# Sixteen Substitution Tests on an Antibody Against an Integron Cassette Protein

The surface this antibody covers runs from the end of a helix, through a short loop and along a strand, then spreads onto neighboring strands and loops. It mixes polar side chains with hydrophobic patches, and belongs to a bacterial integron gene cassette protein.

The target sequence: MSEYKFTQYFENDVLLKRPYLKKEWCIRVIQNPLKCEPQENNRFRFWGIIPEFDNKILRVITLENKTTIHNAFPDRRFKL

The starting antibody Fv: VH: EVQLVESGGGLVQPGGSLRLSCAASGFTLSKYFIHWVRQAPGKGLEWVARINTGFGITNYADSVKGRFTISADTSKNTAYLQMNSLRAEDTAVYYCARALSESLPGILGYWGQGTLVTVSS VL: DIQMTQSPSSLSASVGDRVTITCRASQDIRELLAWYQQKPGKAPKLLIYSADTLQSGVPSRFSGSGSGTDFTLTISSLQPEDFATYYCQQAVFTPATFGQGTKVEIK

In silico complex, binder last:
């Protein structure tokens, strides 16, 4: 089982600006994505539905290792 | 040109083990989610497990967790399902399937023809 | 786990008939539903994904609709080669779950 970590940016900026986020949601999305792909700067992005958050789609962004969470936010423009 | 060929099925006693192989061609296996889906005789489809080695993701159905292990050998472009502690209810045709696209893990775009596993005394 | 319930379990119809199969999810899956066709002795074949998008090479007589929890597969003019079992599948949550299947028999 992979060990998940969170960047200082996530801890000190993302969670401050989005206090409704749960770290467990981010891990769930990475482990069970409905969509995932690489993005710029050697990062990876994952999408998943969070039922307990009004069925919103959460985008989670990791560093290159895919287990260090850097950012997360509801993605209102998500399309398959 | 995308092809998946399963092998390794057969007759095994309860408590025994088998390893299934899914030989892939026409694509790079590590770029896609690869799934195992099984179908018991006369029954519907049951998802078993998936892997994407590029993303380091594996997931299992609760009915097989702790007994089955999905893996892949990228140098052979082949996925595997190691089945241990087999039970009669594991009797099924086992299909290997590839995700429709690199970024869509849950849609099963391409299927092999299956390999039969029979668990019987 | 999300339960997927298909209706009917089986049906008989004539060549040329319009056939409708429904699928209900136990919770909201938005439009993230796929339909598969399986003929006897063969592997399933993807027909439709994202509720209404036809897979390449699938005849235009097949169509899908729905969102949320209620979904429909329609065959506008049934052909002899459409004799098969049809499955819906939700593609949102792990574990992936399939409906129990609908067997379509040609009279």
């Amino acid at each position: 089982m992979s060990e998940y970590k969170f960047t200082q940016y996530f801890e000190n900026d993302v969670l401050l600006k989005r206090p409704y986020l749960k770290k467990e949601w981010c891990i769930r999305v990475i482990q069970n994505p409905l969509k995932c792909e690489p993005q710029e700067n050697n990062r990876f992005r994952f999408w998943g539905i969070i039922p307990e958050f009004d069925n919103k789609i959460l985008r989670v962004i990791t560093l290159e290792n895919k287990t260090t969470i850097h950012n997360a936010f509801p993605d209102r423009r998500f399309k398959l | 040109e995308v092809q998946l060929v399963e092998s390794g099925g057969g007759l095994v006693q309860p408590g025994g083990s088998l390893r299934l192989s899914c030989a892939a061609s026409g694509f790079t296996l590590s770029k896609y989610f690869i799934h195992w889906v099984r179908q018991a005789p006369g029954k519907g489809l049951e998802w078993v497990a998936r892997i994407n080695t590029g993303f380091g993701i594996t997931n299992y159905a609760d009915s097989v967790k702790g007994r089955f292990t999905i893996s892949a050998d990228t140098s052979k472009n082949t996925a595997y399902l190691q089945m241990n502690s087999l039970r009669a209810e594991d009797t099924a045709v086992y299909y290997c399937a590839r995700a429709l696209s690199e970024s869509l893990p849950g849609i099963l775009g391409y299927w092999g023809q299956g390999t039969l596993v029979t668990v019987s005394s | 786990d999300i339960q997927m319930t298909q209706s009917p379990s089986s049906l008989s119809a004539s060549v040329g008939d319009r056939v409708t199969i429904t699928c209900r999810a136990s919770q909201d899956i938005r439009e993230l539903l796929a339909w598969y066709q399986q003929k006897p002795g063969k592997a399933p074949k993807l027909l439709i994904y994202s509720a209404d998008t036809l897979q390449s090479g699938v005849p235009s007589r097949f169509s899908g609709s729905g969102s949320g929890t209620d979904f429909t597969l329609t065959i506008s003019s049934l052909q002899p080669e459409d004799f098969a079992t049809y499955y819906c599948q939700q593609a949102v949550f792990t574990p992936a779950t399939f409906g129990q299947g609908t067997k379509v028999e040609i009279k």

All structures and binding changes here are computed predictions, not laboratory observations. Numbering is sequential along each chain rather than following an antibody scheme. Binder residues are marked VH or VL, and each candidate is built from the best design so far.

## 1. Do VH Ile57Tyr and VL Thr94Asp push predicted affinity up or down?

Down. In CDR-H2, the tyrosine trades isoleucine's contact with target Pro33 for Gln31 and Asn32. In CDR-L3, the aspartate keeps threonine's hydrogen bond to Asn32 but not its packing. VH Phe33 and VH Phe55 also lose target Cys36, suggesting a wider disturbance that neither substitution can be blamed for alone.

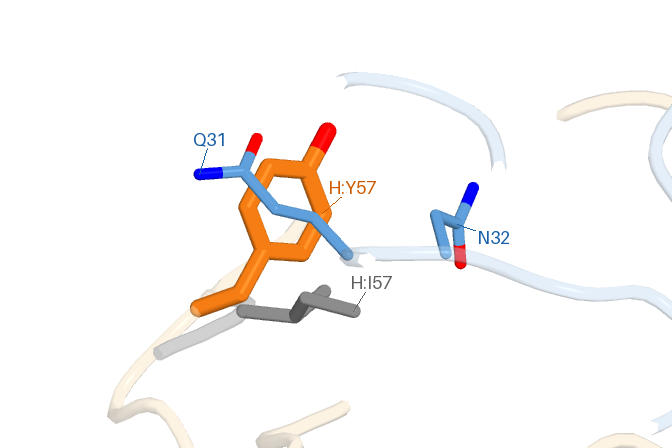
VH Ile57Tyr near Gln31 and Asn32, with the old binder laid onto the new pose, the old side chain gray, the new one orange and target residues blue. Dashes in these pictures mark polar contacts in a single prediction; some don't hold up in repeat predictions, and the text doesn't count them.

## 2. Do VL Asp28Arg and VL Val92Ile leave predicted binding better or worse?

Neither; it looks about equal. The CDR-L1 arginine gives up a backbone hydrogen bond to target Asn55, and VL Phe93 slips off Pro51. The longer CDR-L3 isoleucine adds target Leu34 to the existing Ile49 contact. Gains and losses may cancel, and the starting design stays.

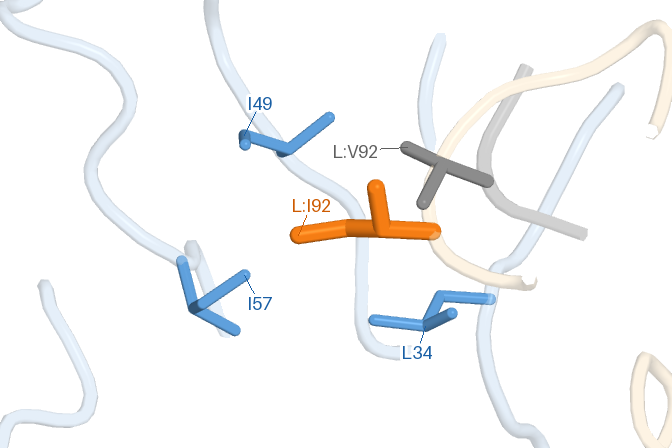
VL Val92Ile beside target Leu34, Ile49 and Ile57.

## 3. Is the VH Asn59Asp variant predicted to be a stronger binder?

No, weaker. This CDR-H2 asparagine hydrogen-bonds to target Asn32 and the backbone of Gln31, while aspartate only grazes them. Their shapes are similar, but aspartate is charged and cannot donate a hydrogen bond, which probably matters here.

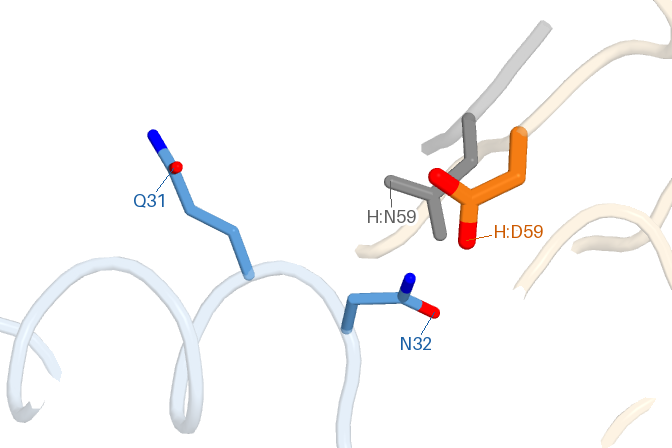
VH Asn59Asp beside target Gln31 and Asn32.

## 4. Where does VH Thr58Ile with VL Val92Ala land in predicted binding?

Above the starting design, so both substitutions are carried forward. VH position 58, in CDR-H2, has no lasting target contact before or after. VL Ala92 only brushes target Leu34 and Ile49, whereas valine packed against Ile49. These contacts do not explain the gain.

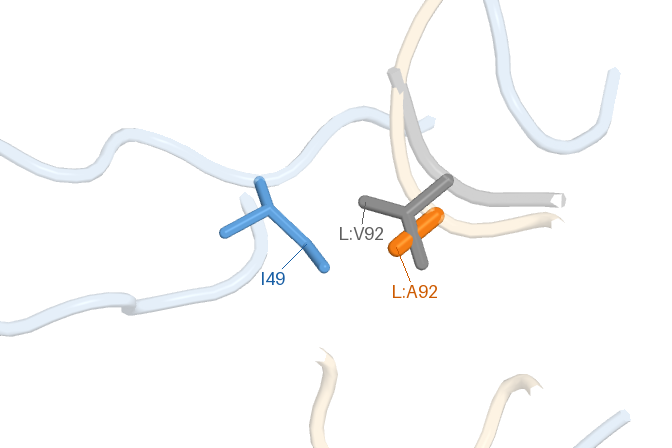
VL Val92Ala beside target Ile49.

## 5. Does VH Phe55Leu improve the modelled fit at the interface?

No, predicted binding worsens. The CDR-H2 phenylalanine lies against target Cys36, Glu37, Phe44, Phe46 and Lys66. Leucine retains only Phe46 and Lys66, and VH Phe33 loses Cys36 too. Being hydrophobic is apparently not enough: this patch seems to need the breadth of a ring.

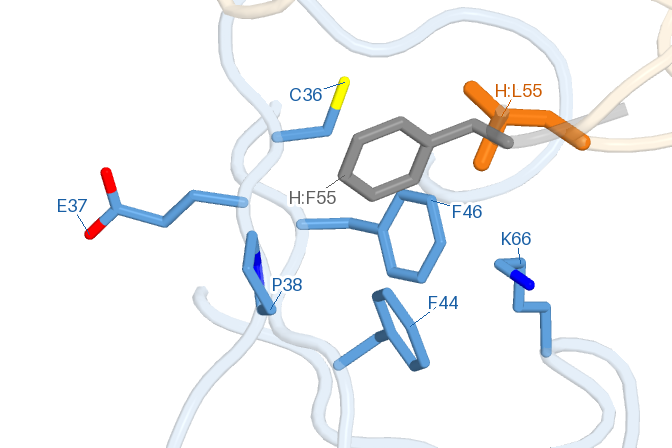
VH Phe55Leu among target Cys36, Glu37, Pro38, Phe44, Phe46 and Lys66.

## 6. Which way do VH Arg50Lys and VH Ile57Pro move predicted affinity?

Down, by a lot. Both CDR-H2 positions leave target Pro33: lysine swaps arginine's hydrogen bond to that backbone for one to Asn32, and proline settles against Gln31. VH Asn59 loses its bond to Gln31, and even VL Asp28 loses Asn55. Proline's constrained backbone may reshape the loop, though the lysine could contribute as well.

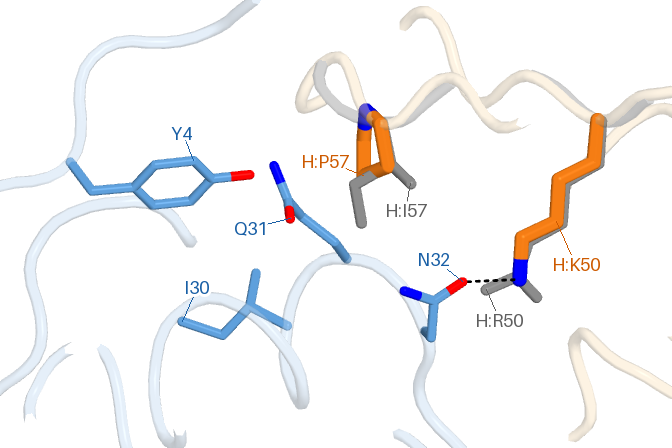
VH Ile57Pro and VH Arg50Lys near target Tyr4, Ile30, Gln31 and Asn32, with the old binder laid onto the new pose.

## 7. Is binding expected to be better or worse with VH Asn59Lys?

Worse. Lysine rests against target Gln31 but makes neither of asparagine's hydrogen bonds. VH Arg50 switches from Pro33 to bond with Gln31 and Asn32, apparently without making up the loss. Lysine can donate hydrogen bonds, so length and geometry seem to matter too.

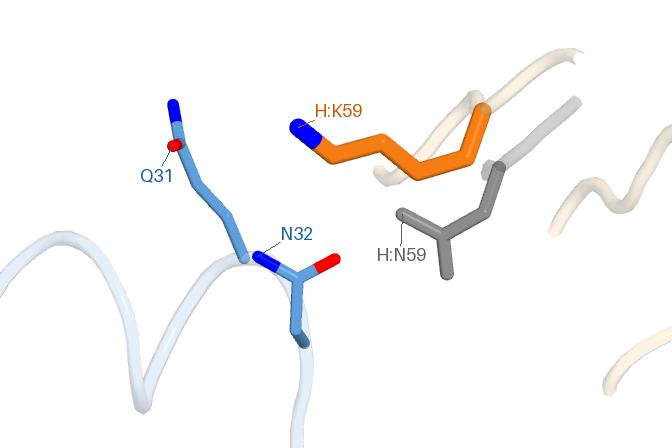
VH Asn59Lys beside target Gln31 and Asn32.

## 8. Does VH Asn59Ser make a stronger binder in the model?

No, a weaker one. Serine is neutral and polar, but probably too short, making only faint contact with target Gln31 and Asn32. With acidic, basic and small replacements all falling behind, asparagine's amide seems to offer the reach and bonding pattern this spot needs.

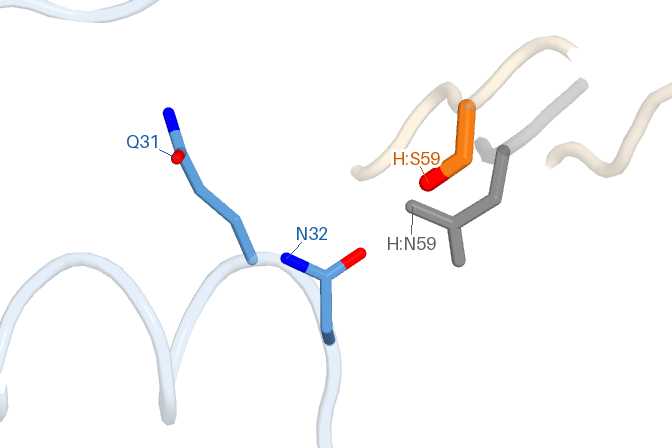
VH Asn59Ser beside target Gln31 and Asn32.

## 9. Where do VL Asp28Asn and VL Arg30Gln place predicted binding?

Below the best design so far. VL Asn28 loses the backbone hydrogen bond to target Asn55. VL Gln30 keeps arginine's packing against Ile49 and Ile57 and adds a bond to the Asn55 backbone. Two CDR-L1 charges disappear together, but the contacts offer no clear cause for the decline.

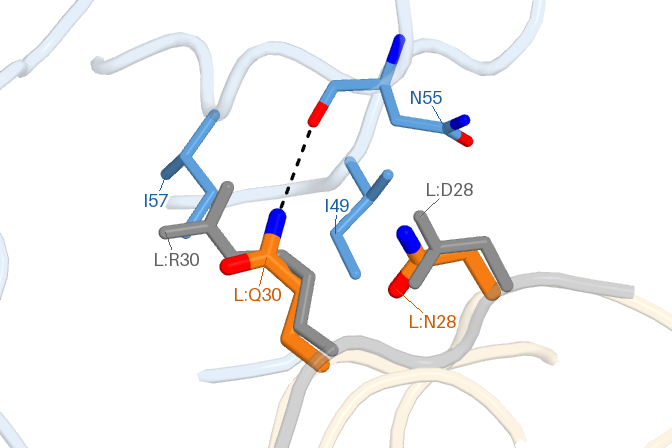
VL Arg30Gln and VL Asp28Asn near target Ile49, Asn55 and Ile57.

## 10. Do VH Gly54Trp and VL Arg30Ile improve the modelled fit?

No, predicted binding is essentially unchanged, and neither is kept. The CDR-H2 tryptophan retains glycine's backbone bond to target Lys66 and adds packing against Pro38 and Phe44. VL Ile30 covers Ile49 and Ile57, as arginine did. Meanwhile, VH Ser103 loses Lys35 and VH Leu104 loses Leu80, perhaps offsetting the added contact.

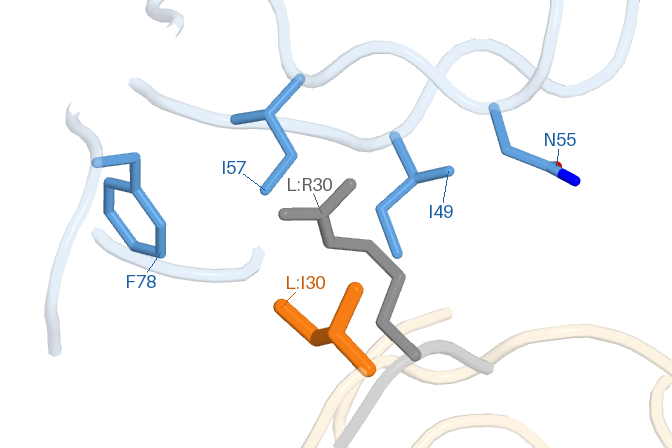
VL Arg30Ile with target Ile49, Asn55, Ile57 and Phe78.

## 11. Do VH Ser103Val and VL Arg30Val send predicted affinity up or down?

Sharply down. In CDR-H3, valine keeps serine's contact with target Lys35 and adds Glu37, placing a nonpolar group beside two charged residues. VL Val30 reaches Ile49 but no longer Ile57, and VL Asp28 loses its bond to Asn55. Either the polarity mismatch or the shorter reach could be responsible.

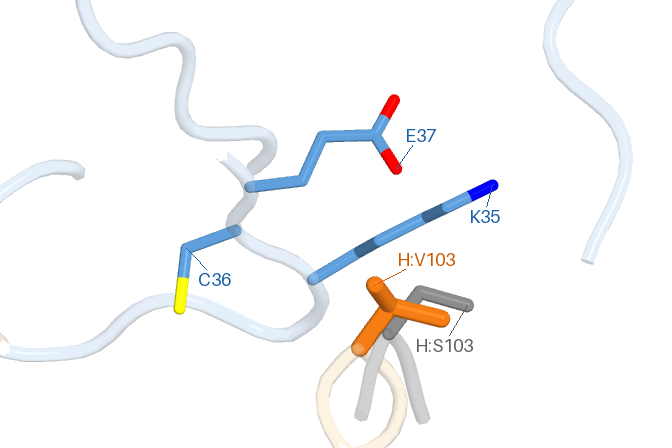
VH Ser103Val beside target Lys35, Cys36 and Glu37.

## 12. Do VH Phe33Trp and VL Ala91Ile make predicted binding better or worse?

Better, and both join the best design so far. The larger CDR-H1 ring keeps target Cys36 and extends onto Pro33, a natural partner for an aromatic face. In CDR-L3, alanine skimmed target Leu34, and isoleucine skims both Leu34 and Leu80. The tryptophan offers the more visible explanation, but neither substitution is tested alone.

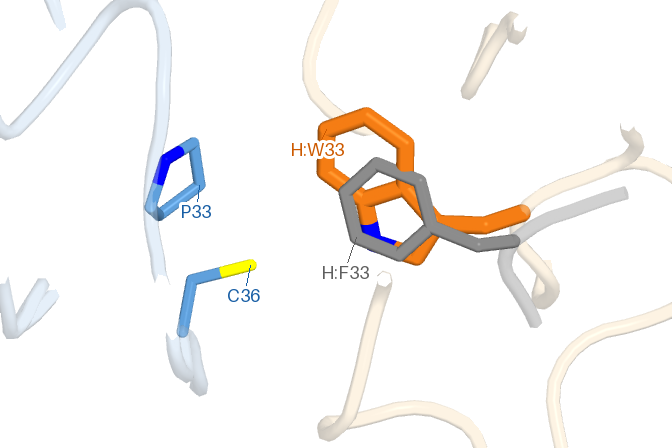
VH Phe33Trp beside target Pro33 and Cys36.

## 13. Is the VH Pro105Ser variant expected to bind more strongly?

Yes, and it becomes the best design so far. The CDR-H3 proline packed against target Pro33 and Leu34. Serine still packs against Leu34, hydrogen-bonds to the backbone of both residues, and forms a backbone-to-backbone bond with Leu34. Unlike proline, it has a hydroxyl and a backbone NH, which likely let it satisfy the exposed edge of this strand.

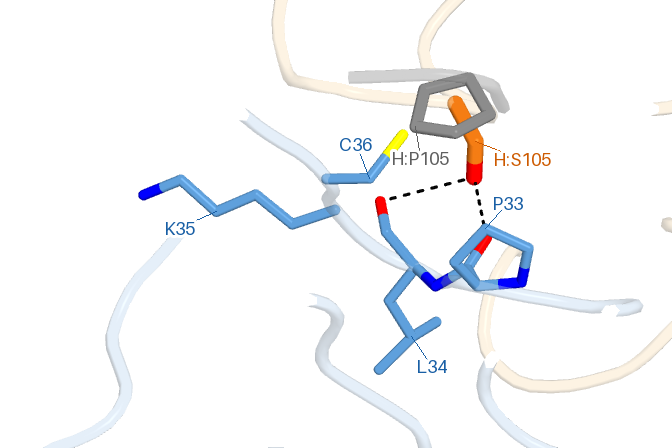
VH Pro105Ser along target Pro33, Leu34, Lys35 and Cys36.

## 14. How does VL Phe93Leu compare in predicted binding?

On par, so phenylalanine stays. Leucine at this CDR-L3 position packs against the same target residues, Ile49 and Pro51. Unlike the patch under VH Phe55, this one seems content with an aliphatic side chain.

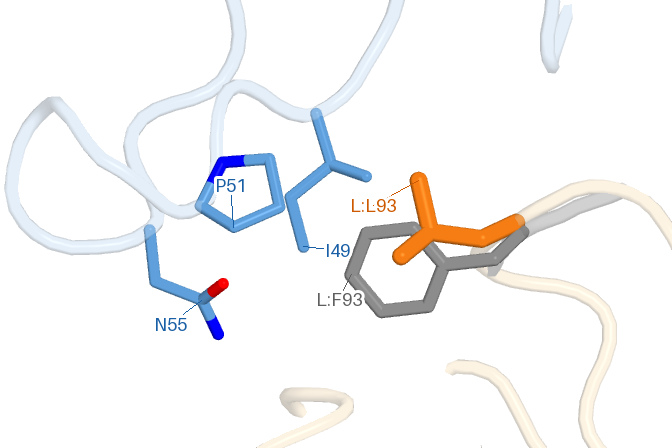
VL Phe93Leu near target Ile49, Pro51 and Asn55.

## 15. Do VH Gly54Trp and VH Ser105Pro improve the modelled complementarity?

No, predicted binding worsens. Tryptophan again reaches target Pro38 and Phe44, where glycine now barely meets Lys66. Proline packs against Pro33 and Leu34 but forfeits serine's hydrogen bonds. Since the opposite swap helped on its own, proline is the likelier cause.

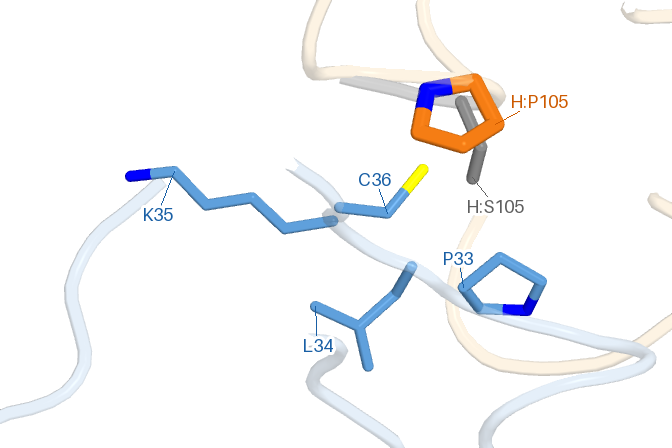
VH Ser105Pro along target Pro33, Leu34, Lys35 and Cys36.

## 16. Do VH Phe55Ser and VH Ser105Thr raise or lower predicted affinity?

They lower it. Threonine preserves serine's hydrogen bonds and adds packing against target Pro33. VH Ser55, however, abandons the ring's broad patch and only grazes Lys66, while VH Trp33 loses Cys36. The missing ring is the probable cause, echoing the leucine result, and threonine's own effect remains unknown.

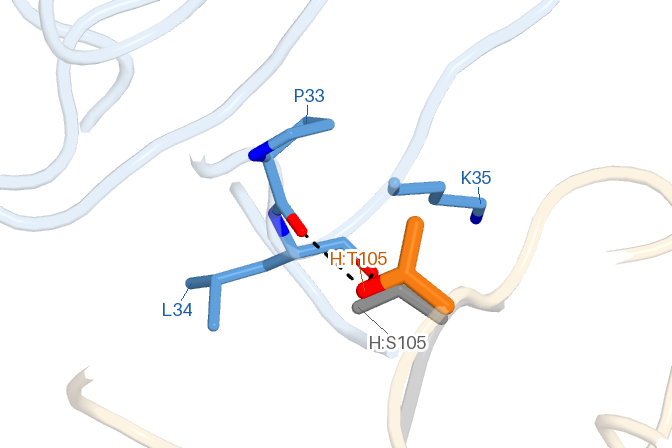
VH Ser105Thr beside target Pro33, Leu34 and Lys35.

## What this target wants from a binder

The best design overall is candidate 13: VH: EVQLVESGGGLVQPGGSLRLSCAASGFTLSKYWIHWVRQAPGKGLEWVARINTGFGIINYADSVKGRFTISADTSKNTAYLQMNSLRAEDTAVYYCARALSESLSGILGYWGQGTLVTVSS VL: DIQMTQSPSSLSASVGDRVTITCRASQDIRELLAWYQQKPGKAPKLLIYSADTLQSGVPSRFSGSGSGTDFTLTISSLQPEDFATYYCQQIAFTPATFGQGTKVEIK

It carries VH Phe33Trp, Thr58Ile and Pro105Ser, plus VL Ala91Ile and Val92Ala. Its interface is modelled with confidence, and its predicted binding is far better than the starting design's.

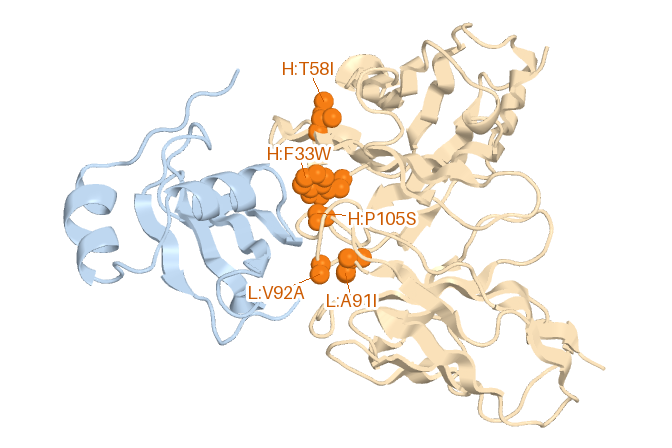
The final complex, with the target pale blue, the binder pale orange and side chains that differ from the start as orange spheres.

The predictions favor hydrogen-bonding partners along the target's loop and strand: asparagine at VH 59 for Gln31 and Asn32, and serine at VH 105 for the backbone of Pro33 and Leu34. VH Ser103 extends this with a backbone bond to Cys36. Beside them, the favored side chains are aromatic, with VH Phe55 over the Phe44 and Phe46 patch and, less certainly, VH Trp33 across Pro33 and Cys36.

Hydrophobic packing supplies much of the rest. VH Ile57 meets target Pro33, VH Leu104 and VL Leu32 meet Leu80, and either phenylalanine or leucine at VL 93 covers Ile49 and Pro51. VL 30 seems best served by a side chain that reaches both Ile49 and Ile57.

The predictions argue against shrinking VH 55, putting aspartate, lysine or serine at VH 59, or restoring proline at VH 105. On weaker evidence from paired substitutions, they also discourage tyrosine or proline at VH 57 and valine at VH 103 or VL 30.